# Fitting a nanobody to dephospho-CoA kinase

A tyrosine sits on a strand just past the N-terminal loop of dephospho-CoA kinase from the TACK group of archaea, with helices and further loops nearby. This is the site for our binder, a 125-residue nanobody.

Target: MYENIVRYRYVALLGLPGSGKDVAADIISKELGFCQIRMSEVLSSYLSELGVVPTRESLREHGIRLRKEKGPQIIADLTYQRIIKEKAPGFVINGIRNIEEVDFFREKFGDDFISIAIYSPRKLRYLRLVQRNRSGFDRKDYRSFLRDDRVEVELFGLGNAIALADELIVNDGSIEDLKKSLLRILLI

Starting nanobody: QVQLQESGGGLVQPGGSLRLSCAASGLTVSTYQMGWFRQAPGKEREFVAMIMGINEYTDYADSVKGRFTISRDNGKNTVYLQMDSLKPEDTAVYYCAAHSRGLLRRSVPELYPSWGQGTQVTVSS

In silico complex, binder last:
């Protein structure tokens, strides 16, 4: 039985594509009443305020450029500025790309912050991604998946963030199993 | 040791205003869930307002919404309750309460471990 006490008000979710981190974010948002913040949406809003039309290509291009010019934590800083203004009892931060962004949030939120890595075996992640892209010729072959997977780890530094997370959940079971694991970490 | 000291209570006419203060020591109001509760004679202690987190998330009882404003001054480690448009029904002892973490059920007084001694607010003609 869970009590009315939330251990952490700022939760970072980390995981490779197909790991189930988006499902985990939805569970936390629904069960705890937390506001989910996606860093890509923070960047999109920022660019729109500057008059840039947000497209998939412009978000990728500007995200890379901003991190090079202003530091790897720049989009985390923009996310923090959004959090300060948002009226919610807690937050789930999704879309983290590197350890510097995690370090930024830990510095800002202290003991009220946790990073949770959501891990699933590579074959399972592939099958989930294929199922989500089942329209026509959208299927990604396994070799392309393995290549993209390495890019997430090697280029963006997500592997370091996952390896250094405060907690790890192996997501190879049901949504109910994932929910129980999340609530065990987040509630007293 | 956490200590909470309320002040600012008194006698006021209907429609008047009061500002309550809760000075805190042994905790940091910016990181704690800080709340105001009140208790009228013969009644249960009831939720009035709360403030918590870096983002200053607030919540209010329906009976005071639009009339009362909770705020804090992190430099003075103090929480305030600005009470405007006071009614006789607002007559009560007002208590400051604190919890080190966020509460899902923030309006339940039994969940708060730390309390002040209270300050009397009386609204009468």

All structures and binding effects here are computed, not measured, and may be mistaken. Numbering runs sequentially along each chain, with no antibody scheme. Each candidate alters the working design, the best nanobody so far, and replaces it only if predicted to bind better.

## 1. I54->V and Y57->W

Both positions lie in CDR2, with no known contacts because the starting nanobody cannot be placed reliably. How does this candidate compare?

Prediction: It binds better and becomes the working design.

The V54 backbone hydrogen-bonds to target Y10, while W57 rests against the target's K87, A88 and P89 loop. A smaller side chain at 54 or a broader ring at 57 may help it settle.

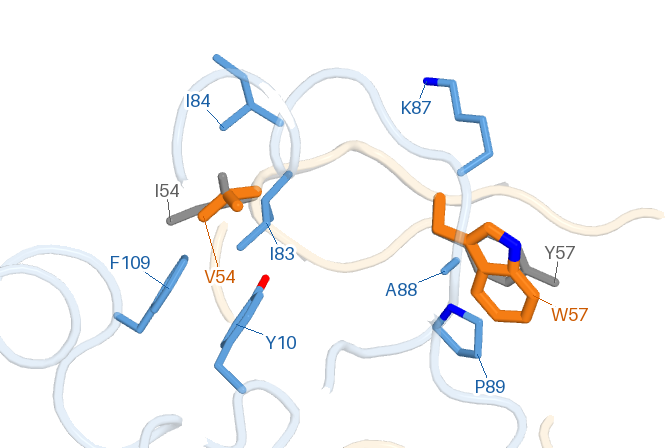
I54->V and Y57->W near target Y10, K87, A88 and P89, with old side chains gray, new ones orange and target residues blue. Here and below, any dashes link polar atoms that lie close in one sampled model; the text counts only contacts that most of the models share.

## 2. R101->H and L111->G

In CDR3, R101 lies against target I5 and hydrogen-bonds to the target's R7 backbone; L111 has no consistent contact. Could these substitutions boost binding?

Prediction: No, they likely reduce it.

The pose becomes uncertain. Histidine may lack arginine's reach, though glycine could also loosen the loop.

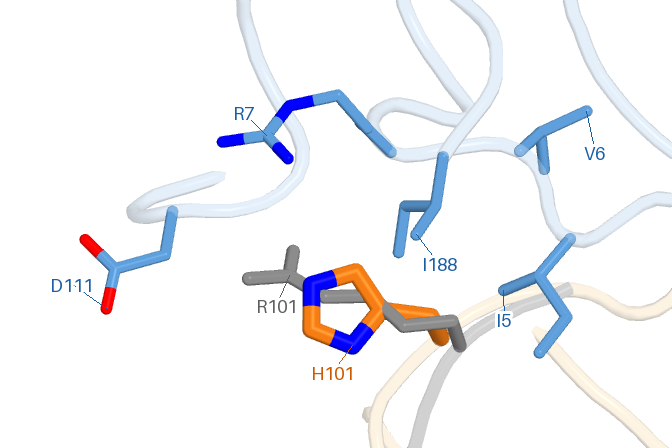
R101->H beside target I5, V6 and R7.

## 3. N55->H and L103->D

CDR2's N55 nestles against target I84 and F91 and hydrogen-bonds with the target's E86, K87 and A88. CDR3's L103 grazes target N4 and I5. What happens to binding?

Prediction: It is severely impaired.

No clear pose emerges. Histidine may not reproduce the amide's hydrogen bonds, and aspartate puts a charge near a hydrophobic residue.

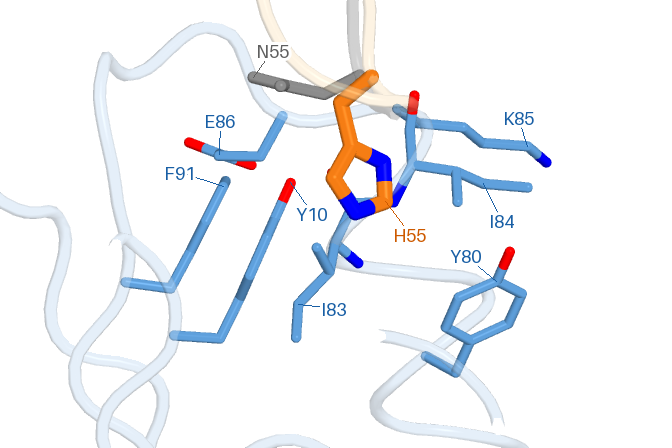
N55->H, overlaid on the earlier pose, near target I84, E86 and F91.

## 4. G53->P, N55->L and L104->T

CDR2's G53 brushes target R9 and Y10, N55 bonds to the target's loop, and CDR3's L104 touches target N4. Is binding tighter or looser?

Prediction: Much looser, it seems.

Placement is unreliable. Leucine cannot make N55's side-chain hydrogen bonds and proline constrains the backbone, but any of the three could be responsible.

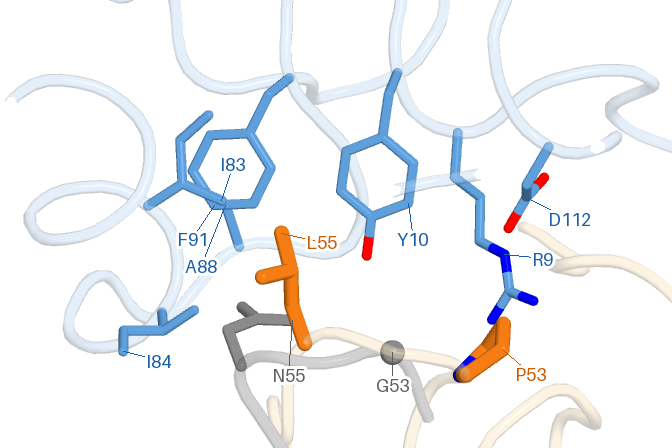
N55->L and G53->P, overlaid on the earlier pose, near target R9, Y10 and I84.

## 5. L104->I

The leucine touching target N4 becomes its isomer. How does binding compare?

Prediction: It is worse.

The pose is no longer dependable. Isoleucine is similarly hydrophobic but branches nearer the backbone, so shape probably matters here.

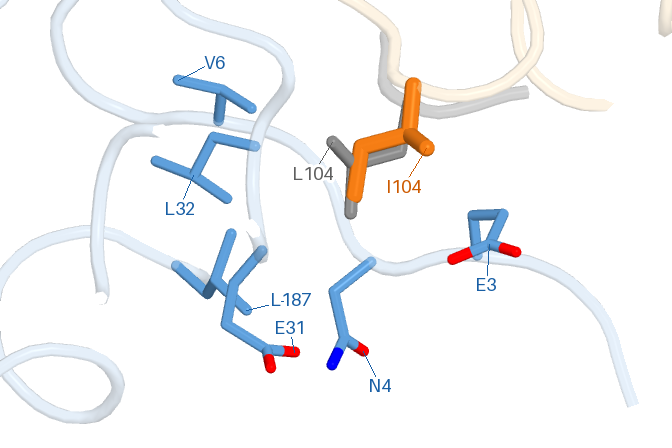
L104->I near target N4, V6, L32 and L187.

## 6. W57->M

W57 covers target K87, A88 and P89. Could methionine strengthen binding?

Prediction: No, it likely weakens it greatly.

The model finds no convincing placement. Aromatic rings stack well against proline and peptide bonds, and a flexible chain probably cannot supply that flat face.

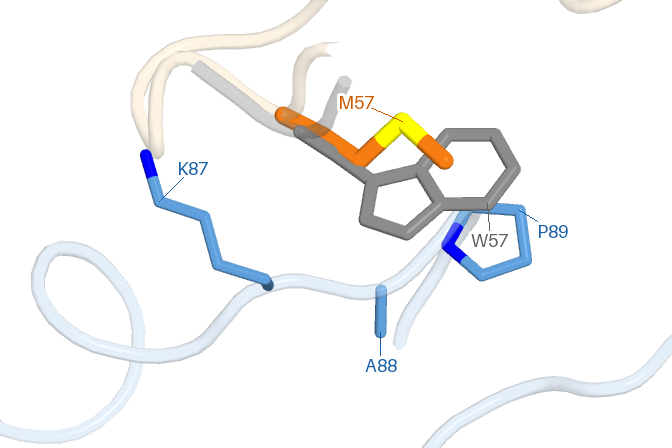
W57->M beside target K87, A88 and P89.

## 7. Y32->Q and R105->N

CDR1's Y32 only skims target R9, and CDR3's R105 has no regular partner. What do these substitutions do?

Prediction: They impair binding.

The pose turns doubtful, which such sparse contacts do not explain.

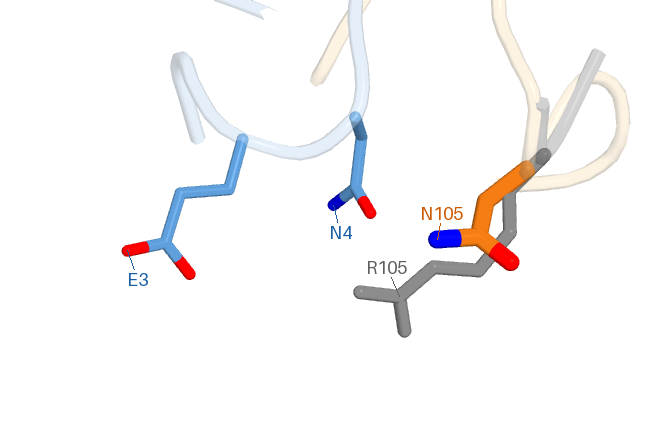
R105->N near target E3 and N4.

## 8. N55->Y, R101->N and L104->F

N55 bonds to the target's E86 to A88 loop, while R101 and L104 meet its N-terminal loop. Does the nanobody hold more or less firmly?

Prediction: Far less firmly, it appears.

There is no trustworthy pose. The two rings may crowd their sites, and asparagine may fall short of the target's R7 backbone.

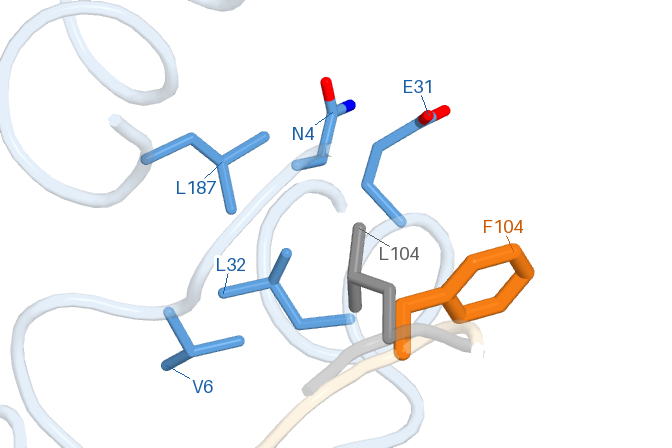
L104->F, overlaid on the earlier pose, near target N4, V6 and L32.

## 9. T31->I, G53->A and R101->L

CDR1's T31 hydrogen-bonds through its backbone to target R9, which G53 brushes. R101 bonds to the target's R7 backbone. How does this candidate fare?

Prediction: It binds far worse.

Its position is unresolved. Leucine gives up R101's hydrogen bonding, and position 53 may have little room, though neither effect is isolated.

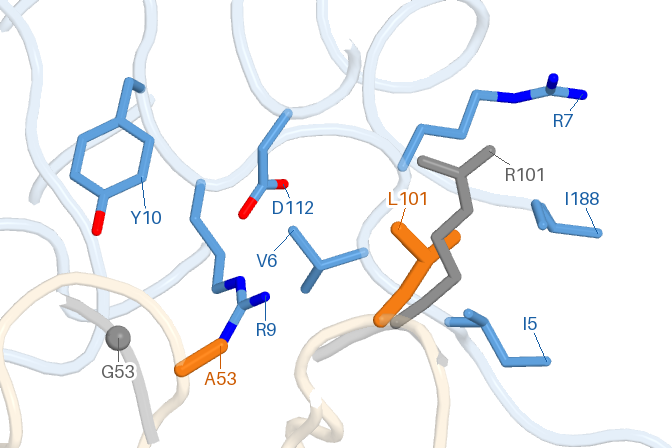
R101->L and G53->A, overlaid on the earlier pose, near target I5, R7 and R9.

## 10. L103->N and R105->H

L103 lightly contacts target N4 and I5; R105 has no stable contact. Could this pair improve binding?

Prediction: No, it likely falls sharply.

No firm pose remains. Target I5 may prefer a hydrophobic neighbor, but the contacts hardly explain so large a drop.

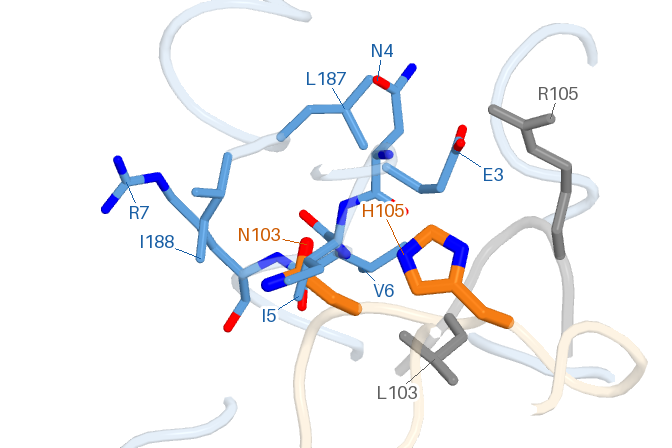
R105->H and L103->N, overlaid on the earlier pose, near target E3, N4 and I5.

## 11. M52->R, H99->A and G102->P

CDR2's M52 lies against target R9 and P89. In CDR3, H99 touches target I5, and G102 pairs backbones with target V6. What is the effect on binding?

Prediction: It suffers badly.

The placement is uncertain. Proline has no backbone NH to donate, arginine may repel target R9, and alanine offers target I5 less surface.

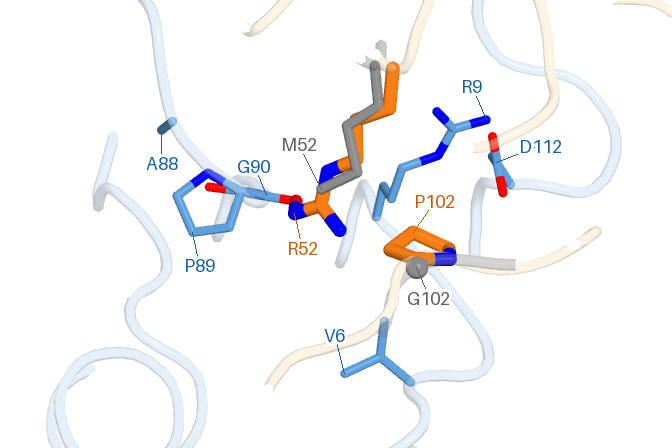
G102->P and M52->R near target V6, R9 and P89.

## 12. T31->R, W57->R and G102->A

T31 and G102 make backbone bonds to target R9 and V6 respectively, and W57 covers the target's P89 loop. Is binding stronger or weaker?

Prediction: Apparently much weaker.

No credible pose is found. Losing the ring may suffice, as with methionine, and the arginines add positive charge near target R9 and K87.

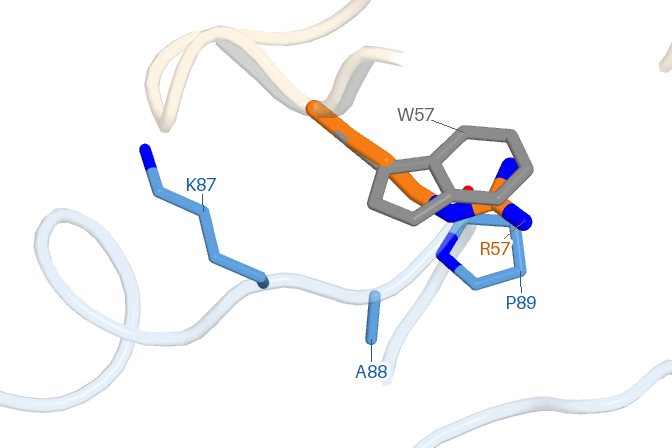
W57->R, overlaid on the earlier pose, beside target K87, A88 and P89.

## 13. M52->Q

M52 leans on target R9 and P89. How does glutamine compare?

Prediction: It binds better, and Q52 joins the working design.

Q52 still rests against target R9 and now hydrogen-bonds to the target's P89 backbone. A neutral amide of similar length seems to add that bond without the repulsion arginine would risk.

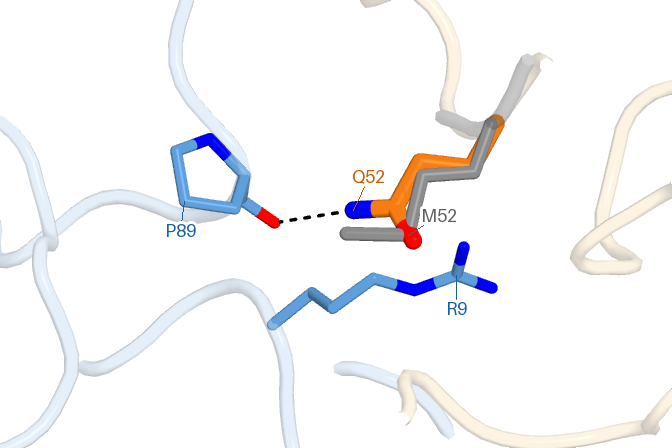
M52->Q beside target R9 and P89.

## 14. L104->D

In the current working design, L104 pairs backbones with target N4 and sits against target N4, V6, L32 and L187. Could aspartate boost binding?

Prediction: No, it likely reduces it steeply.

D104 keeps the backbone pairing and adds a hydrogen bond to target N4, but loses the other three partners. One polar bond apparently cannot replace a well-fitted hydrophobic contact.

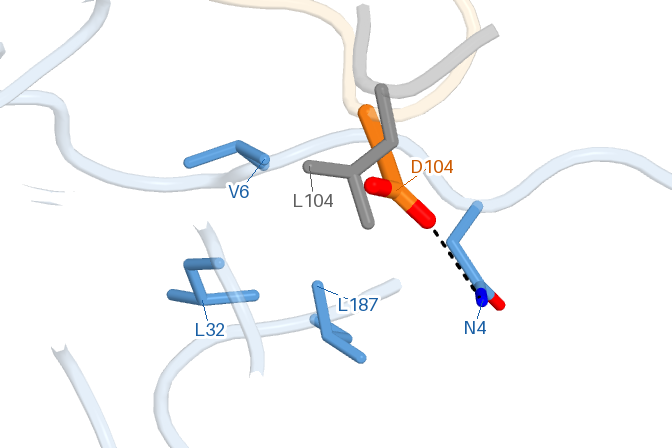
L104->D near target N4, V6, L32 and L187.

## 15. W57->Y, R106->Y and L111->S

W57 covers target K87, A88 and P89. In CDR3, R106 has no lasting contact and L111 grazes target E3. What do these substitutions do?

Prediction: They enhance binding, and all three are carried forward.

The restored Y57 covers the same loop, Y106 has no regular partner, and S111 hydrogen-bonds to target N4. Elsewhere, binder V54 shifts its packing from target Y10 to Y80, binder N55 gains a hydrogen bond to target Y10, and the L104 backbone gains one to target N4. These added bonds may explain the gain, though no single substitution can take the credit.

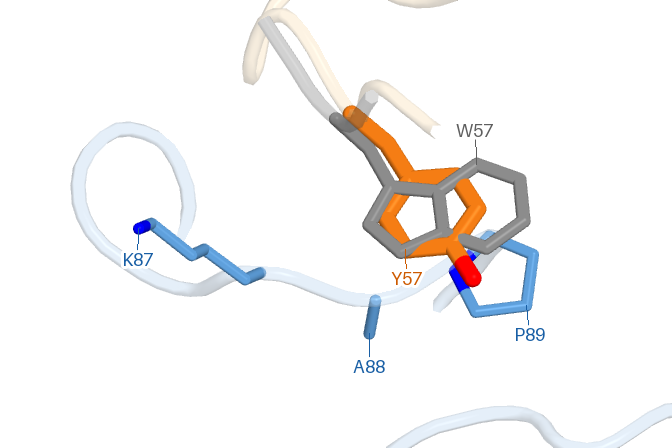
W57->Y beside target K87, A88 and P89.

## 16. G53->R and R105->S

G53 brushes target R9 and Y10. R105 now lies against target N4 and hydrogen-bonds to it through its own backbone. Is the grip tighter or looser?

Prediction: Far looser, it seems.

The pose becomes unreliable. Arginine at 53 may crowd or repel target R9, while serine offers target N4 less surface.

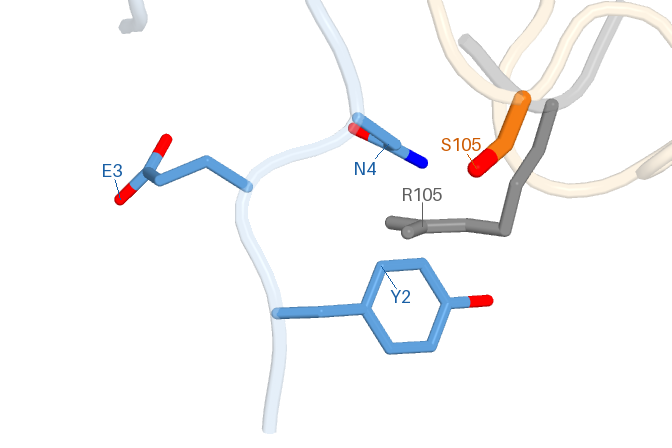
R105->S near target Y2, E3 and N4.

## What this target wants

Candidate 15 is the best overall, differing from the start by M52->Q, I54->V, R106->Y and L111->S. It is predicted to bind far better than the start, with moderate confidence in its interface.

Final nanobody: QVQLQESGGGLVQPGGSLRLSCAASGLTVSTYQMGWFRQAPGKEREFVAMIQGVNEYTDYADSVKGRFTISRDNGKNTVYLQMDSLKPEDTAVYYCAAHSRGLLRYSVPESYPSWGQGTQVTVSS

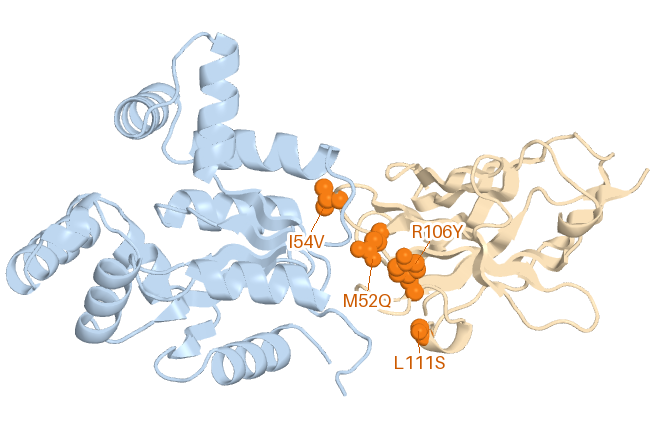
The final complex, with the target pale blue, the binder pale orange and side chains that differ from the start as orange spheres.

In CDR2, the predictions favor a neutral amide at 52 for the target's P89 backbone, valine at 54 against target Y80 and F109, and an aromatic ring at 57 over the P89 loop. They also favor keeping the compact N55, which bonds to target Y10 and the target's E86 and A88 backbones.

In CDR3, they favor G102 and L104 pairing backbones with target V6 and N4, with leucine's shape fitting against target V6, L32 and L187. Binder H99, L103 and the long R101 surround target I5, with R101 now bonding to the target's D111 backbone. Binder R105 and the small, polar S111 engage target N4, while CDR1's T31 backbone holds target R9.

The clearest things to avoid are charge or early branching at 104 and losing the ring at 57. Replacing G53, N55, R101, G102, L103 or R105 also looks risky, though each was changed only alongside other substitutions.